# Mutating a nanobody at an arginine-rich site on RamR

The helix-turn-helix domain of RamR, a LuxR-type response regulator from *Streptomyces coelicolor*, posed a mixed chemical problem. Its site set three long, positively charged arginines around a small hydrophobic patch, so a binder had to accommodate charge and nonpolar surface side by side. All structures and binding effects described here were computed, not measured in a laboratory.

Target sequence: LKGAEMPLTTRELGVLTLASQGAPIAEIAARLHLSRGTVRNYMATAVRKVGARNRVDAIRIVQSAG

Starting nanobody: QVQLVESGGGSVQAGGSLRLSCAASGKISDNHVFGWFRQAPGKEREGVAALIKRNGNTYYADSVKGRFTVSLDNAKNTVYLQMNSLKPEDTALYYCAADDNPPGDYLDDWWYDYWGQGTQVTVSA

This is the structural model for those sequences.
């Protein structure tokens, strides 16, 4: 991964991936069988773990590594 | 658990001013952040301004800095957006939103749980 030192969990990566495809929190929650609050927490943790400034930056970082 | 009702929209000529209001009710904590968002026809919704209830700190999109001011009446839990020097490009449906302690980017609508119904602002040339 470029510019990041992080072990994203499967759930964190899943949330990031779906958000990168344009999915809102409610759709992600439904698809992953999680609460909205849990989806928010996974996204926030993923953003922190990849060293991103914000959610959009985190998506960009993960997409360029991919 | 939070209800938001916008008002104050309308039509003005370019260069004019409008003041939008957003009355918030329900379970509101000092950690709440209030955001103003807008969506023009055919465009994606974008963040305009945000205010943190606890400390009054404000944040603005570059496109509105110096022209728009967000403020809060803490006693009434009412958020205002003063819009000066309006341009036709400001024409949009304006939404008030709230979230309890959103991480990071307060102008990112993805994080906000509570939304008003919107109030239309139209700026004619």

Numbering ran sequentially along each chain, without an antibody scheme. Mutations were always in the binder, and each mutant was built on and compared with the best design so far, called the reference.

## CDR3 and the arginines

The starting nanobody engaged the target through CDR3. Its D99, D108 and D113 formed salt bridges with target R40, R55 and R36, respectively, while its W110 and W111 lay against the helices.

In I52V/D105E/W110F, the replaced I52 of CDR2 had made no steady contact, and D105 had only grazed target N54. W110 had packed against target I25, V39, M43 and R55 and hydrogen-bonded to the backbone of A23. Bearing these substitutions, the binder was predicted to bind much less strongly. No reliable pose emerged. Phenylalanine lacks the indole NH and some of the bulk of tryptophan, which may have mattered, but the three mutations could not be separated.

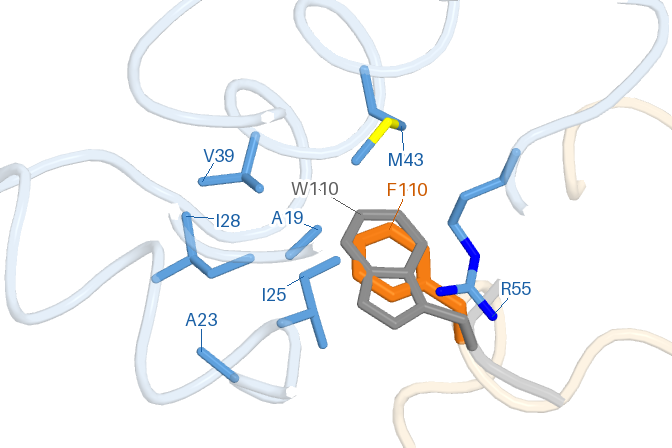
W110F beside target A23, I25, V39, M43 and R55, with the old side chain gray, the new one orange and target residues blue. Each close-up shows one of several predicted models, with close polar atoms joined by dashes; the text follows the consensus of the predictions, so the two can differ.

D105R/D108G/D113T replaced the marginal D105 and the partners of target R55 and R36. With these mutations, the predicted affinity fell sharply. The binding geometry was uncertain; removing three acids and adding an arginine probably suited this cationic surface poorly.

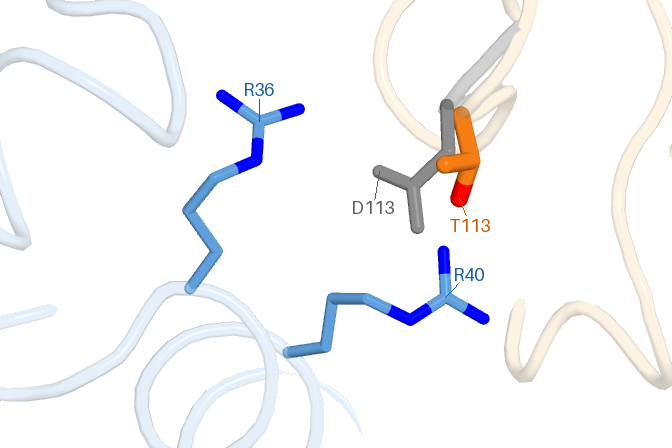
D113T, laid onto the reference pose, with target R36 and R40.

N101S/W110F/W111F changed N101, which had brushed target R40, and both contacting tryptophans. W111 had packed against target R40, M43, A44 and R55, its backbone hydrogen-bonding to R40. Versus the reference, this mutant was predicted to bind worse. It could not be placed with confidence, perhaps because two smaller rings covered the patch less well.

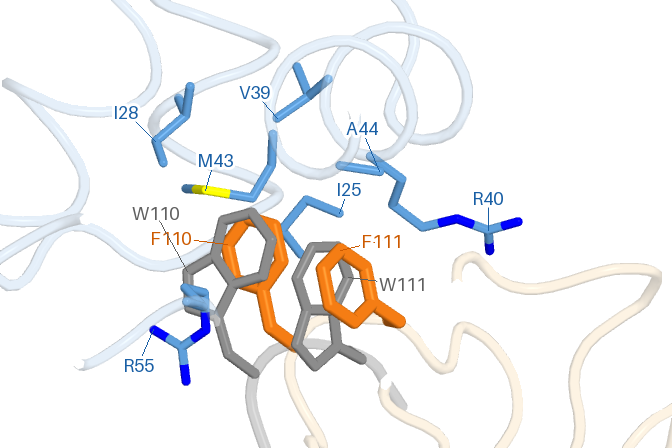
W110F and W111F with target I25, R40, M43, A44 and R55.

D99G/N101Q/D105W removed the salt bridge to target R40 and altered the two lightly touching residues. In the prediction, the combination seemed hardly to matter for binding. G99 made no steady contact and Q101 still only brushed R40, but W105 packed on target A44, V47 and N54 and hydrogen-bonded to the backbone of R53. Binder D113 picked up R40, while W111 lost its hydrogen bond to R40 and its packing on R55. Gains and losses apparently cancelled, and the reference was kept.

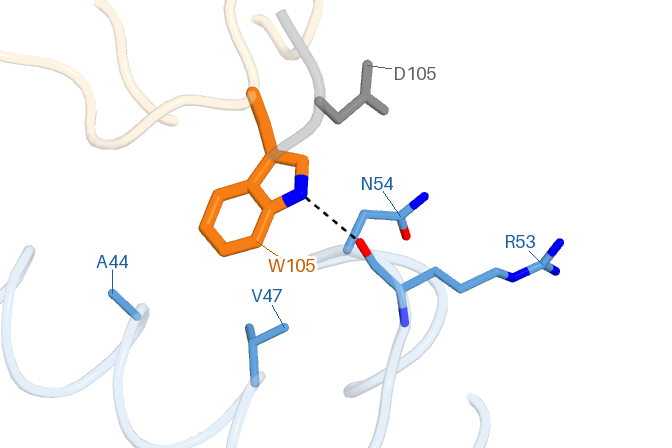
D105W with target A44, V47, R53 and N54.

W110F/W111F altered only the two tryptophans over the patch around target M43. Carrying this pair, the binder formed a weaker predicted interaction than the reference did. Its position was again unresolved. The ring changes thus sufficed for a loss without N101S.

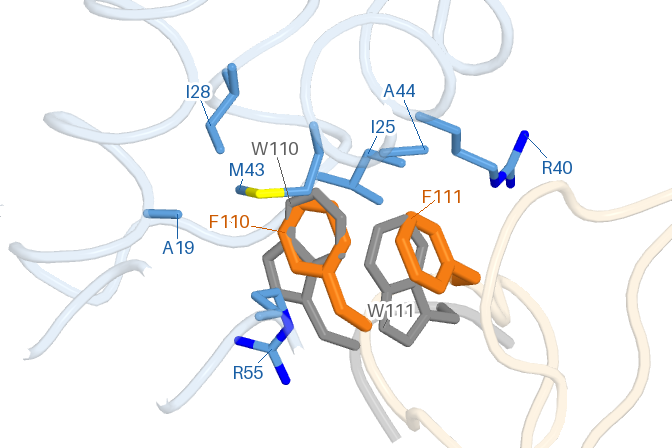
W110F and W111F with target A19, I25, R40, M43 and R55.

D113F exchanged the acid that had paired with target R36 for an aromatic ring. For this mutant, the modelled interface bound worse. No dependable pose was found, but the single change suggested that a ring could not stand in for the carboxylate.

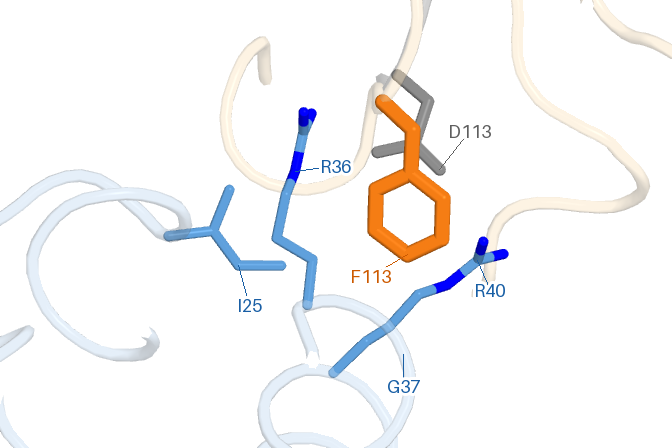
D113F with target I25, R36, G37 and R40.

## The loop along the R40 helix

In P103Y/L107F/D113E, P103 had rested on target A44, L107 had made no steady contact, and D113 had paired with target R36. Bearing these substitutions, the binder was predicted to bind more strongly, and it became the reference. Y103 kept the packing on A44 and added a hydrogen bond to target N41, E113 preserved the salt bridge, and F107 stayed clear of the target. Tyrosine plausibly helped by offering both a ring and a polar group, although no mutation was tested alone.

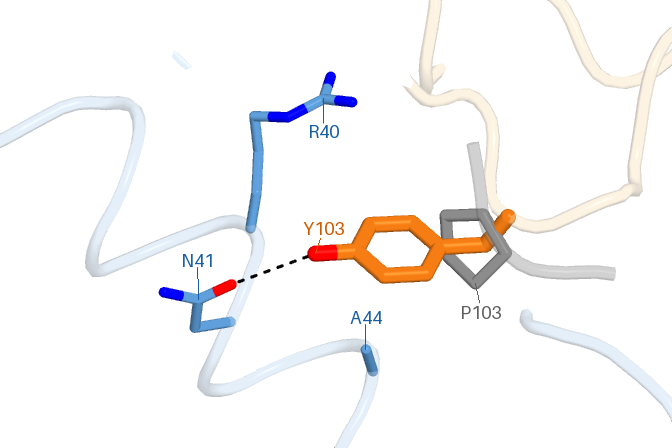
P103Y with target R40, N41 and A44.

N101E changed a residue whose backbone, in the new reference, hydrogen-bonded to target R40. With this mutation, the predicted affinity rose, and it was carried forward. E101 kept that bond, and binder D100 gained a backbone hydrogen bond to the same arginine. The glutamate formed no salt bridge itself, so it may have acted through overall charge or loop conformation.

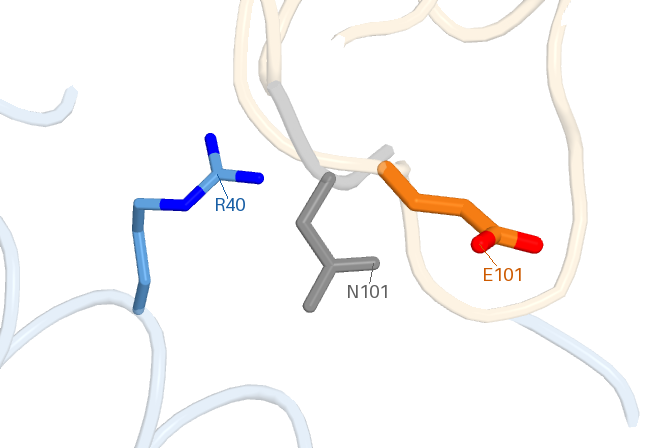
N101E with target R40.

## Position 110 and the hydrophobic patch

I52V/W110F combined a change at the noncontacting I52 with one at W110, which by then packed on target A19, I25, M43 and R55 and still bonded to the A23 backbone. Versus the reference, the mutant was predicted to bind far worse. It had no well-defined pose, and position 110 was the likelier cause, since only it had touched the target.

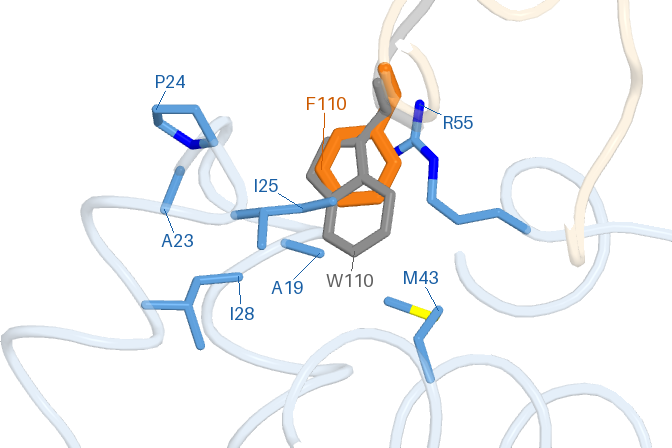
W110F, laid onto the reference pose, with target A19, A23, I25, M43 and R55.

W110F alone replaced that same indole. The mutation seemed to hurt predicted binding severely. Once more the complex was unresolved, suggesting that the loop, as it then stood, relied on the larger ring or its hydrogen bond.

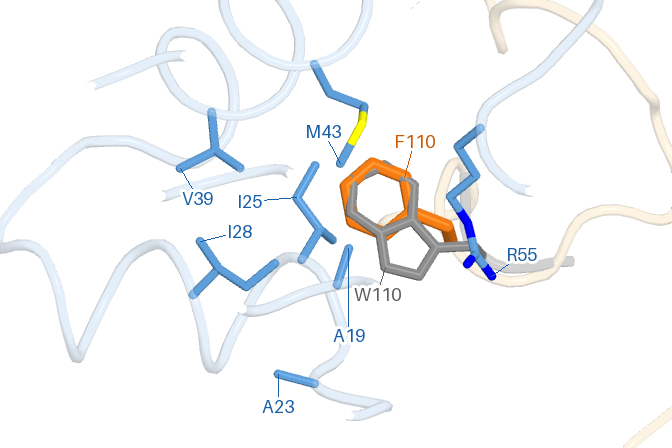
W110F with target A19, A23, I25, V39, M43 and R55.

R54K/W110F paired the ring change with one at binder R54, a CDR2 residue without steady target contact. Carrying both, the binder formed a much weaker predicted interaction than the reference did. No trustworthy placement resulted, and the conservative CDR2 exchange evidently offered no compensation.

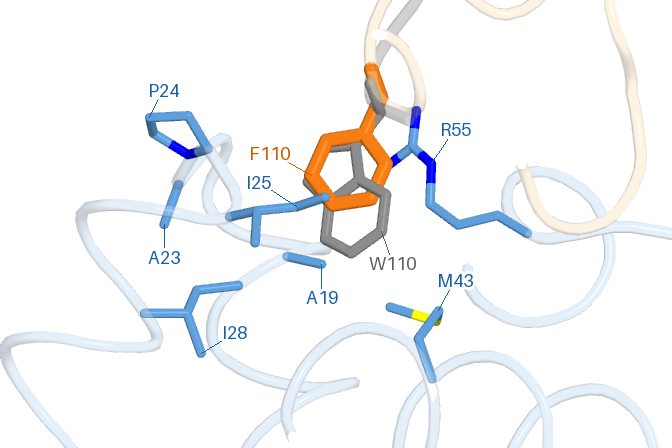
W110F, laid onto the reference pose, with target A19, A23, I25, M43 and R55.

P102D/W110F paired the ring change with one at P102, which had only skimmed target R40. For this mutant, the modelled interface bound better, making it the reference. The pose shifted: F110 packed on target I25, R40, M43 and R55, and its backbone hydrogen-bonded to R40. Binder Y103 packed on R40 and bonded to N41, and W111 regained R55. Lost were a salt bridge from binder D99 to target R36, the D100 bond to R40, and Y103 packing on target V47.

Comparison with W110F alone showed that P102D made the difference, yet D102 had no steady contact. Removing the rigid proline may have let the loop reseat the smaller ring, and the added negative charge may also have helped.

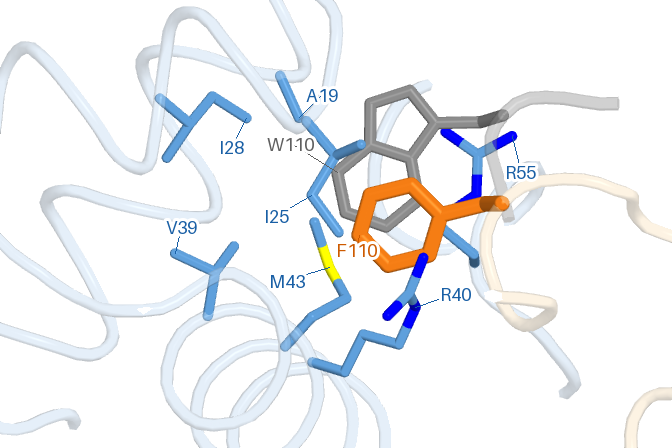
W110F with target I25, V39, R40, M43 and R55.

## Aromatic and acidic contacts across CDR3

Y103I/F107L replaced the tyrosine that engaged target R40, N41 and A44, together with the noncontacting F107. Bearing these substitutions, the binder was predicted to bind much less strongly. Its pose was uncertain. Isoleucine offers neither a flat ring nor a hydroxyl, a likely explanation, though F107L may have contributed.

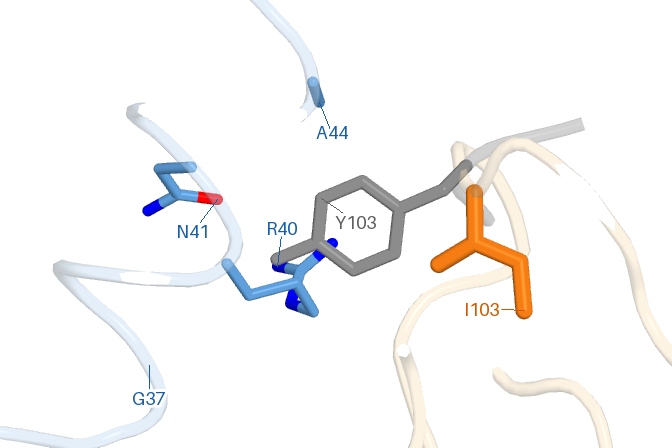
Y103I with target G37, R40, N41 and A44.

D108R/Y112R changed the partner of target R55 and a tyrosine whose backbone hydrogen-bonded to target R40. With these mutations, the predicted affinity dropped steeply. No convincing complex formed, consistent with repulsion between the new arginines and those of the target.

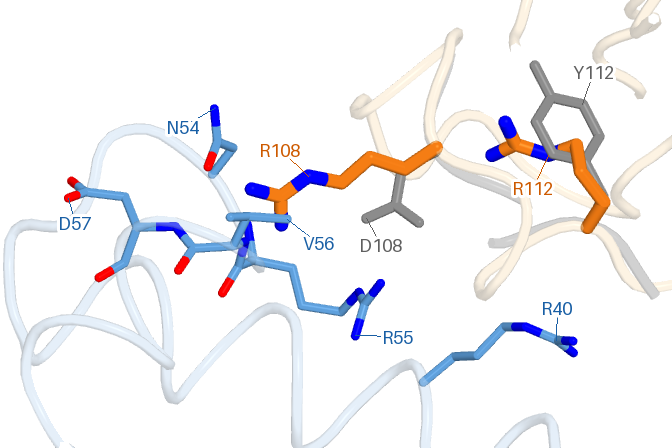
D108R and Y112R, laid onto the reference pose, with target R40, N54, R55 and V56.

Y103I/F110W/E113D altered three contacts: Y103 at target N41, F110 on the patch, and E113, which now lay against target R36 and formed salt bridges with both R36 and R40. Versus the reference, the mutant was predicted to bind far worse. No pose could be assigned. Y103I was again suspect, but the larger ring or shorter acid might also have fitted the shifted loop poorly.

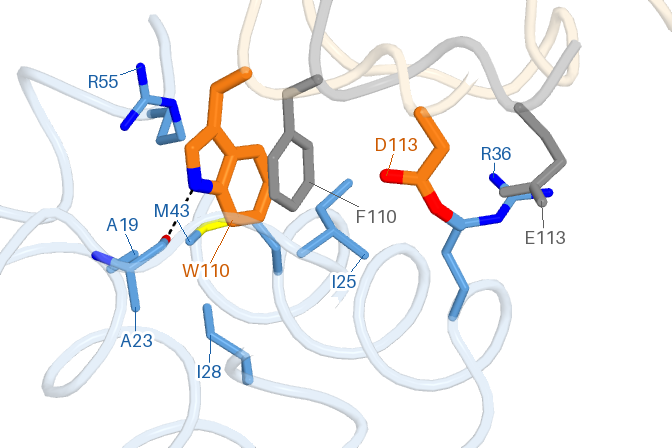
F110W and E113D with target A19, I25, R36, M43 and R55.

D105N/D108N neutralized D105, in faint contact with target N54 and R55, and D108, the salt-bridge partner of R55. The pair seemed to hurt predicted binding greatly. The mutant could not be reliably positioned, and since asparagine nearly preserves the shape of aspartate, lost charge was the probable cause.

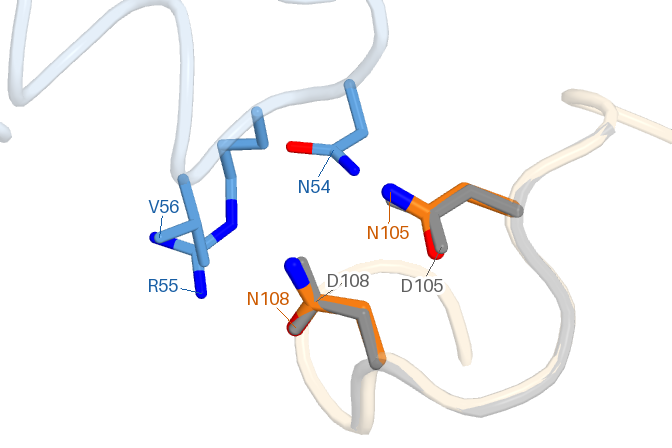
D105N and D108N, laid onto the reference pose, with target N54, R55 and V56.

## What the site favored

The best design carried N101E/P102D/P103Y/L107F/W110F/D113E. It had a confidently modelled interface and was predicted to bind far better than the starting nanobody.

Final sequence: QVQLVESGGGSVQAGGSLRLSCAASGKISDNHVFGWFRQAPGKEREGVAALIKRNGNTYYADSVKGRFTVSLDNAKNTVYLQMNSLKPEDTALYYCAADDEDYGDYFDDFWYEYWGQGTQVTVSA

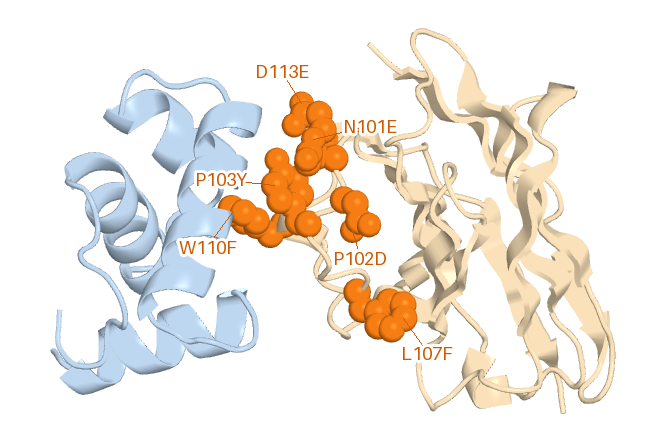
The final complex, with the target pale blue, the binder pale orange and side chains that differ from the start as orange spheres.

The predictions favored an acidic CDR3 with an aromatic core. Binder D108 paired with target R55, and E113 with R36 and R40. D99 also paired with R40 but appeared more dispensable, and acids were welcome at 101 and 102 without forming salt bridges. Binder F110 and W111 covered target I25, M43, A44 and the stems of R40 and R55, while Y103 supplied a ring and a hydrogen bond to N41, and Y112 a backbone bond to R40.

Position 110 depended on its context: the predictions favored tryptophan while P102 remained, and accepted phenylalanine only alongside D102. They disfavored mutants that lost the acid at 108 or 113, added arginines to CDR3, shrank both central rings, or put isoleucine at 103, although most of these changes were tested only in combination.